Tuning a minibinder against an Rrf2 family regulator

The starting design was a helical minibinder of 91 residues, modelled against an Rrf2 family transcriptional regulator from Christensenella hongkongensis. All structures and binding effects described here were computed rather than measured.

Target sequence: MRFQLKTDYALRILIYMSEKKNGQIREGNHLKITTSELADNLKISQIYMMKILRDLKDAKIVYSIQGSLGGYSLYKDAEDITVYDVVESVEGKIEIFTCRYGERAQRTQLECPYTCAENCRIYTALEKMEQNVINDLKKLTVADLCGANTGRKQELQVR

Starting binder sequence: GLAALLARLSPEDREAFEERFYEFLDNVDDGESPEALAAAFEDVVELLEENGIDPDNDEDFQEFYEEVREELLQDPAFEQAFLEIRRARRQ

Backbone model:
Amino acid sequence: MRFQLKTDYALRILIYMSEKKNGQIREGNHLKITTSELADNLKISQIYMMKILRDLKDAKIVYSIQGSLGGYSLYKDAEDITVYDVVESVEGKIEIFTCRYGERAQRTQLECPYTCAENCRIYTALEKMEQNVINDLKKLTVADLCGANTGRKQELQVR
Amino acid sequence: GLAALLARLSPEDREAFEERFYEFLDNVDDGESPEALAAAFEDVVELLEENGIDPDNDEDFQEFYEEVREELLQDPAFEQAFLEIRRARRQ
């Protein structure tokens, strides 16, 4: 399984927004970050930035702020945004492998040598492995990715 | 480019731009025909024209259009379909 480049940039966008919010926790300040600011800081085109932000907006991870120059804000706190949520928003549903019920087998043009999928031990084992990957991604949050070299882990001793 | 165009829009028109441009991006992702892509992009361009942006002569628009072509679509059929829509509207 390989995540596309848009997953990497989606995480970087959310890390940037989260760290910016942490630095601007003041009266009357809601986080507002333009696509131009994001694109300049992350070194990607503004159009590609808008494609990623659309996916994050549709997943209710970010909001577009009315009256701003394409400004966006976090819908949730970074502690409530899992890496799984981000991956799903930009990649779609995680499917490492599928049998006759999924697109993976059809995409590879492989014929299944078995006649019944409901009790297939191969499918069951692979689905369990897939769920383990999903669960690992759900344990990691955007907040866990922020400030890795700033001593934040020292403040989160229960991790 | 796009940032400069957005700065020239009212807040209401920026929101309308985002909605129309996101619809265009959805059509790109869905692999729609060049004609459908051109029609969706024309809706974006009409909004820009209502804000005084001339797509034939505005440097910010020309940069934006080149970014769209290079990053999203490098298909001559899209450009031809879009130019046909533009010509029809000038008449």

The binder's second helix lay against a target helix. Binder residues Phe21, Tyr22 and Leu25 together covered target Ile47, Met50, Lys51 and Arg54, and Tyr22 hydrogen-bonded to target Tyr72. Binder Asp26 and Asp29 formed salt bridges with Arg54, and Asp29 also reached Lys51. In the binder's first helix, Leu2 and the Ala3 backbone met target Gln46. In the fourth, Phe64 and Leu72 rested on target Ile47, and Glu71 hydrogen-bonded to target Ser45.

1. Against the target, P11V/R14F made for a better predicted binder. Binder Pro11, in a loop, and Arg14, in the second helix, had only grazed a target loop. Val11 now lay against its Gly67, Ser68 and Leu69, and Phe14 against Leu69 and Gly70. Fuller nonpolar contact probably helped, although neither mutation was tested alone. Both were kept.

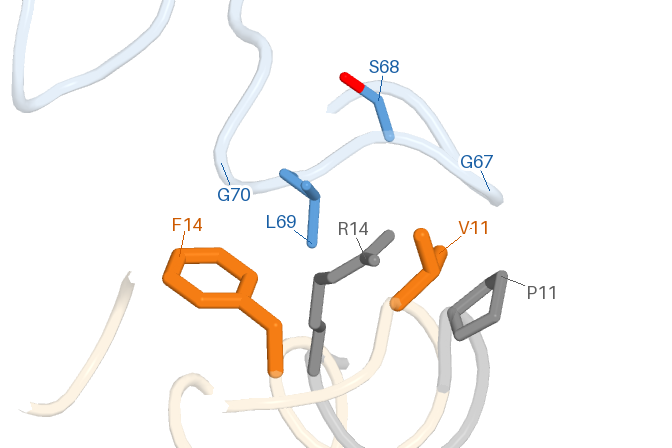
P11V/R14F beside target Gly67, Ser68, Leu69 and Gly70, with old side chains gray, new ones orange and target residues blue. Here and below, any dashes link polar atoms that lie close in one sampled model; only those that persist from model to model count as bonds in the text.

2. The Y22F mutant was predicted to bind far more tightly than the best design so far. Removing the hydroxyl cost the hydrogen bond to target Tyr72 but preserved packing on Met50 and Arg54. Binder Phe14 gained contact with Tyr72, and binder Glu18 with target Lys57, suggesting that the hydroxyl had hindered its neighbours. Phe22 was carried forward.

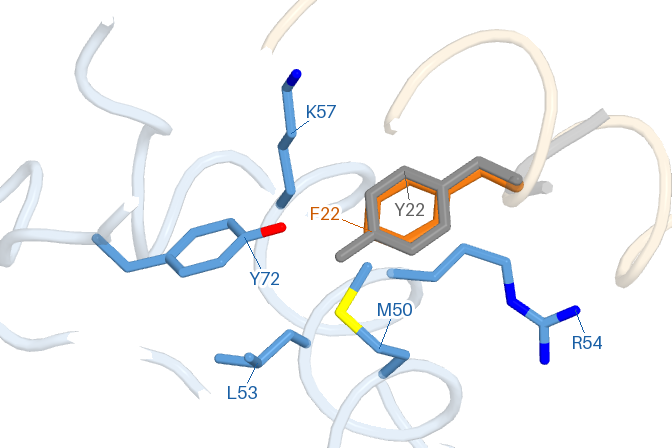
Y22F among target Met50, Arg54, Lys57 and Tyr72.

3. The E18Y mutation severely hurt predicted binding. Binder Glu18 had formed a salt bridge with target Lys57 and hydrogen bonds with Ser64 and Tyr72. A bulky, neutral ring presumably could not replace this network, and the mutant had no reliable placement on the target.

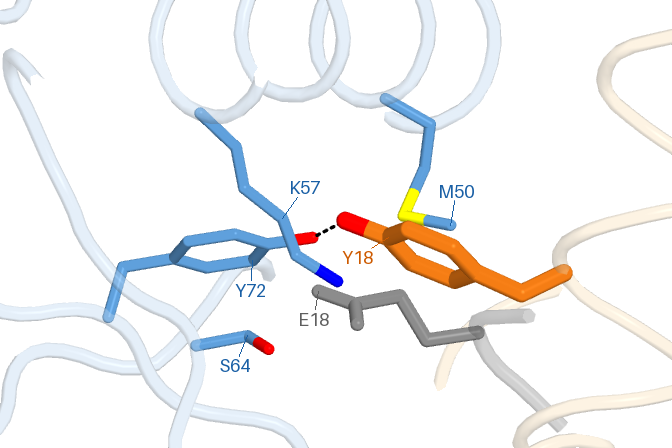
E18Y near target Lys57, Ser64 and Tyr72.

4. Introducing E67Y gave a steep decline in predicted binding, with no convincing complex. Glu67, in the binder's fourth helix, had only brushed target Ile47, so its contacts did not explain the loss.

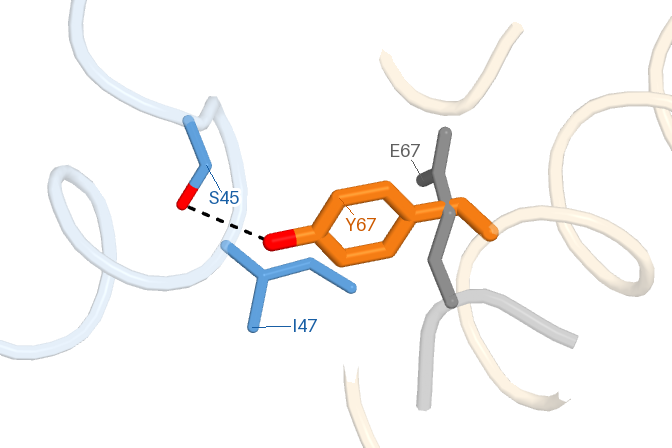
E67Y beside target Ser45 and Ile47.

5. Against the target, E18D made for a much worse binder in the model, and its position became uncertain. Aspartate kept the charge but was one methylene group shorter, which suggested that the carboxylate needed glutamate's reach to join target Lys57, Ser64 and Tyr72.

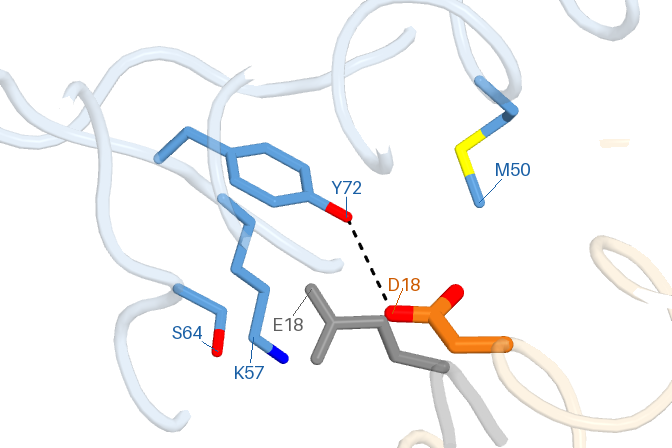
E18D with target Lys57, Ser64 and Tyr72.

6. The D29Y mutant was expected to bind far less tightly than the best design so far. It removed a second-helix carboxylate paired with target Arg54, and no dependable bound structure emerged. Lost charge, added bulk or both could have been responsible.

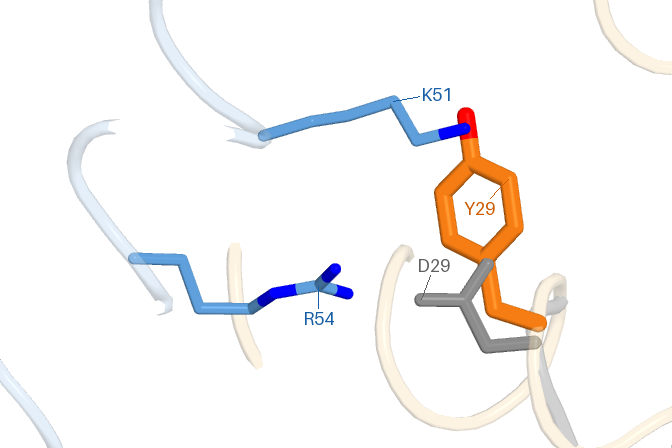
D29Y laid onto the earlier design's pose, near target Lys51 and Arg54.

7. The E18D/F21Y pair greatly harmed computed binding and left the complex ill-defined. It shortened the acid facing target Lys57 and added a hydroxyl to the ring resting on target Met50. Because E18D alone had caused a large loss, the effect of F21Y remained unknown.

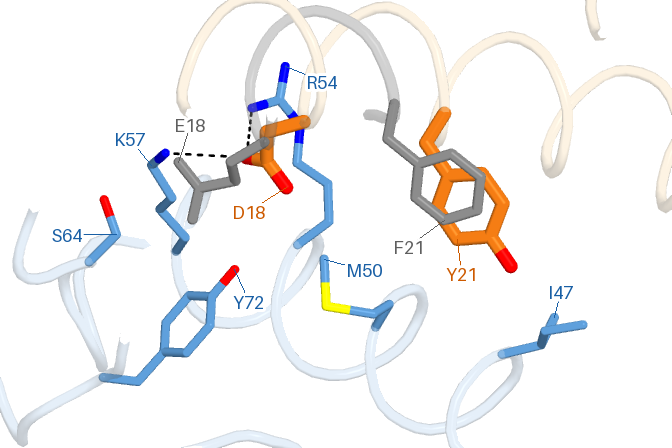
E18D/F21Y among target Ile47, Met50, Lys57, Ser64 and Tyr72.

8. Introducing E18K/L25S brought a large drop in predicted binding. Binder Lys18 lay on target Met50, abandoning the network around Lys57, whose like charge may have repelled it. Binder Ser25 hydrogen-bonded to target Lys51, where leucine had covered Met50, Lys51 and Arg54. The two effects could not be separated.

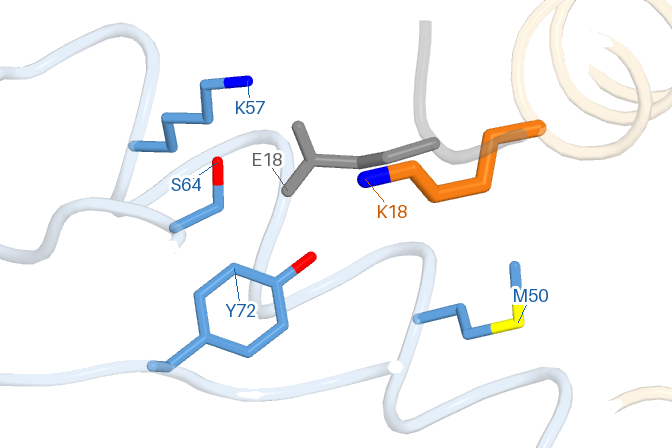
E18K near target Met50, Lys57, Ser64 and Tyr72.

9. Against the target, E71R made for a far poorer predicted binder. Arginine still touched target Ser45 but lost glutamate's hydrogen bond to it, and binder Ala3 lost its bond to target Gln46. A positive charge may also have been unwelcome beside this basic site.

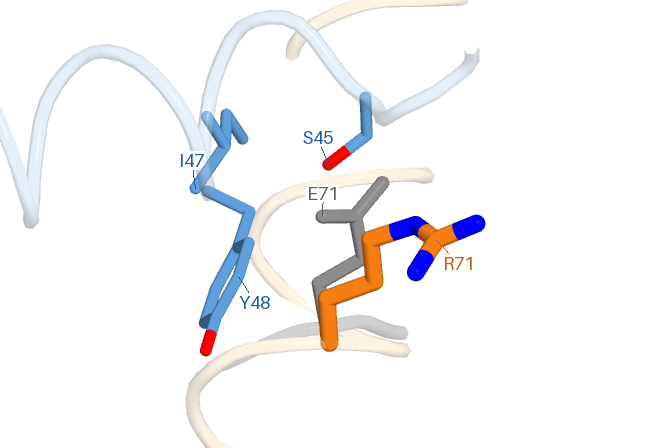
E71R beside target Ser45, Ile47 and Tyr48.

10. The D26V mutant was predicted to bind less tightly than the best design so far. Valine scarcely reached target Arg54, the aspartate's salt-bridge partner. That pairing apparently outweighed any repulsion between binder Asp26 and nearby target Asp58.

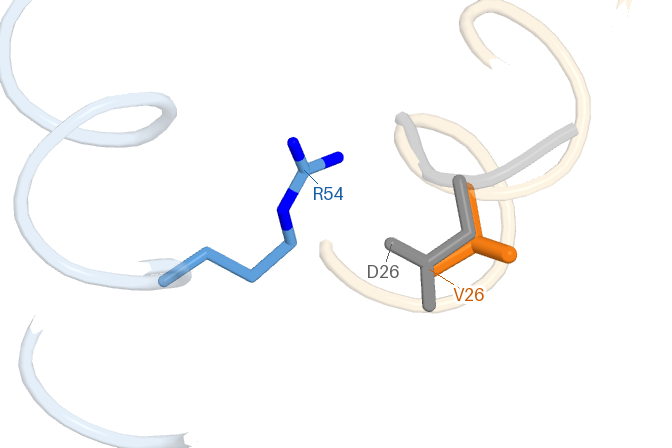
D26V next to target Arg54.

11. The L2A mutation hurt modelled binding. Alanine still met target Gln46, but the neighbouring hydrogen bond from binder Ala3 disappeared. New packing elsewhere did not compensate, and the larger leucine may have seated the first helix better.

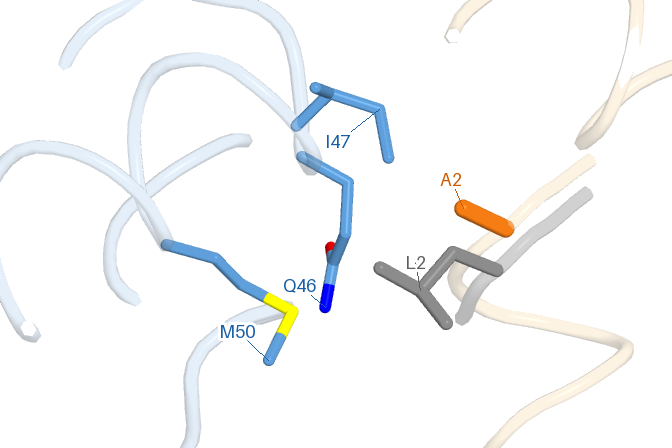
L2A with target Gln46, Ile47 and Met50.

12. Introducing F22Y/F64Y produced a sharp decline in predicted binding. Binder Tyr64 stayed on target Ile47. Binder Tyr22 regained its hydrogen bond to target Tyr72, while binder Glu18 lost its packing on target Lys57. This mirrored the second mutant, so the reversion alone might have explained the loss.

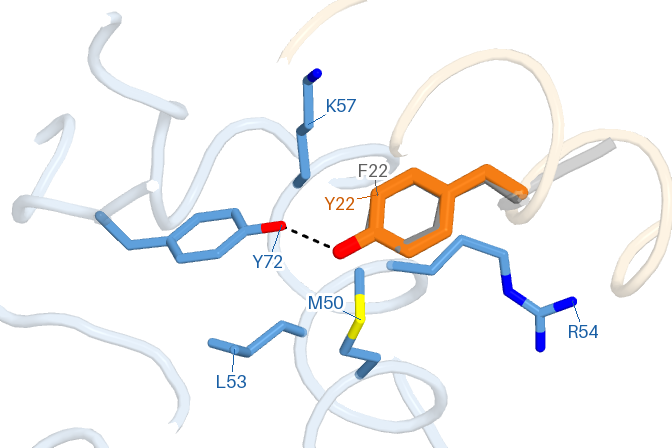
F22Y among target Met50, Arg54, Lys57 and Tyr72.

13. Against the target, E67A left predicted binding about unchanged, and it was not adopted. Alanine, like glutamate, only skimmed target Ile47. The acid therefore seemed dispensable, and the earlier E67Y loss more likely arose from adding the large ring.

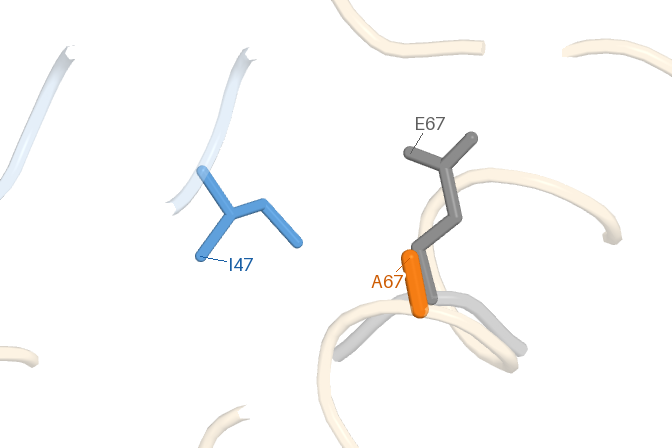
E67A beside target Ile47.

14. The F17L mutant was expected to bind more weakly than the best design so far. A marginal contact with target Met50 vanished, while binder Leu2 and Phe14 lost their packing on target Gln46 and Tyr72, respectively. The ring may have supported the interface indirectly.

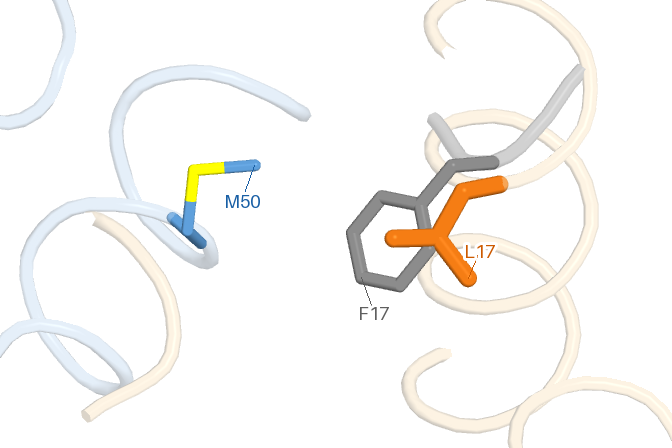
F17L near target Met50.

15. The F22D mutation badly hurt predicted binding. Aspartate left target Met50 and hardly reached Arg54, despite their opposite charges. Binder Phe14 and Glu18 also lost contacts. Together with the tyrosine results, this suggested a site suited to a wholly nonpolar ring.

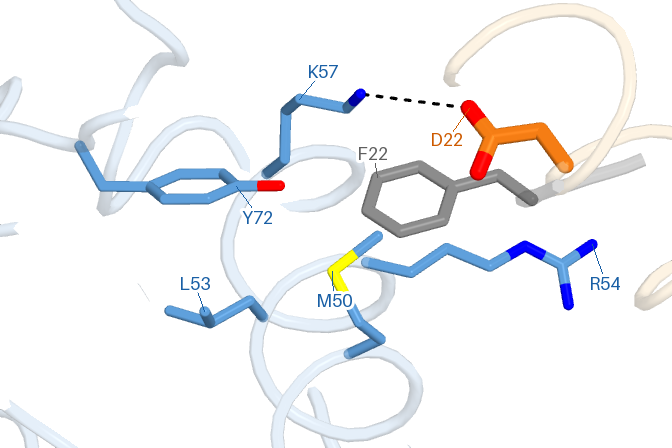
F22D among target Met50, Arg54, Lys57 and Tyr72.

16. Introducing E15L gave an improvement in predicted binding. Glu15, in the binder's second helix, had rested only on target Gln66. Leucine also covered target Ser64, and binder residues 14 and 15 gained backbone hydrogen bonds with Gln66. A nonpolar side chain probably settled more easily against this strand and loop. Leu15 was kept.

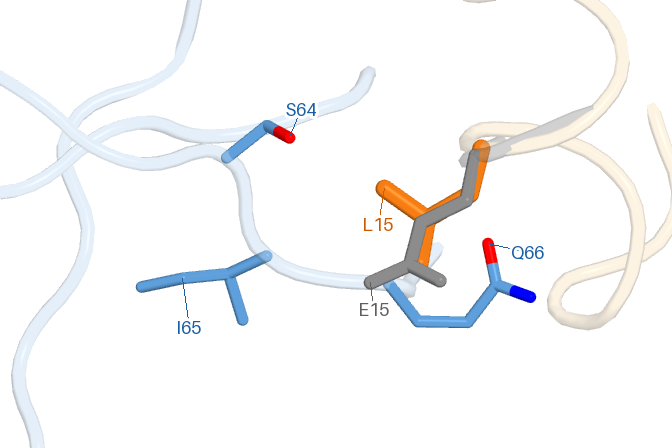
E15L beside target Ser64, Ile65 and Gln66.

17. Against the target, F14E made for a worse predicted binder. Glutamate hydrogen-bonded to the backbone of target Ser68 and touched Leu69, but gave up the ring's contacts with Gly70 and Tyr72. Binder Leu15 also left target Ser64. Aromatic packing seemed worth more here than the new polar contact.

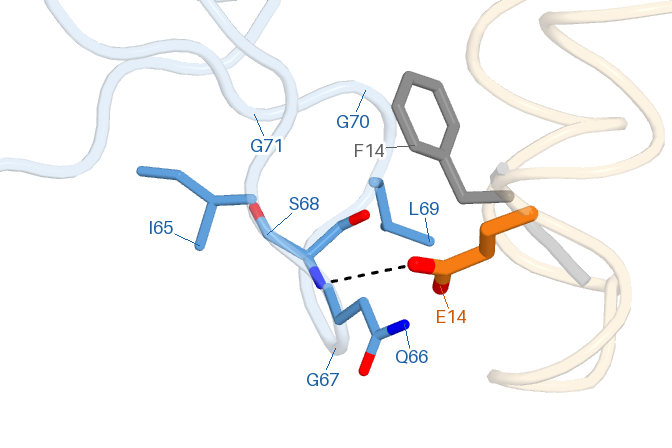
F14E alongside target residues Ile65 through Gly71.

The best design overall was the sixteenth mutant, carrying P11V/R14F/E15L/Y22F. Its interface was modelled with confidence, and it was predicted to bind far better than the starting design.

Final binder sequence: GLAALLARLSVEDFLAFEERFFEFLDNVDDGESPEALAAAFEDVVELLEENGIDPDNDEDFQEFYEEVREELLQDPAFEQAFLEIRRARRQ

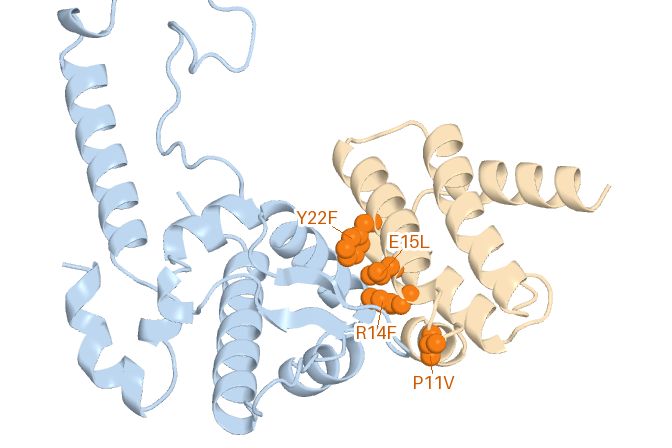
The final complex, with the target pale blue, the binder pale orange and the side chains that differ from the start as orange spheres.

For this target, the predictions favored an interface carried by the binder's second helix. Its nonpolar residues Phe21, Phe22 and Leu25 covered target Ile47, Met50, Lys51 and Arg54. Its acids met basic partners, with a full-length glutamate at position 18 linking target Lys57, Ser64 and Tyr72, and aspartates at 26 and 29 pairing with Arg54. Nonpolar binder residues Val11, Phe14 and Leu15 extended the interface across the target's strands and loop from Ser64 to Tyr72. At the other edge, binder Leu2, Phe64 and Leu72 gathered around target Ile47, and binder Glu71 bonded to target Ser45.

The predictions disfavored shortening binder Glu18 or replacing it with a ring, a hydroxyl or acid at position 22, an acid at 14, and smaller side chains at 2 and 17. They also argued against giving up the acids at 26, 29 and 71, though each was tested with only one replacement, and against tyrosine at 67. An extra hydrogen bond was a poor trade when it came at the expense of nearby packing.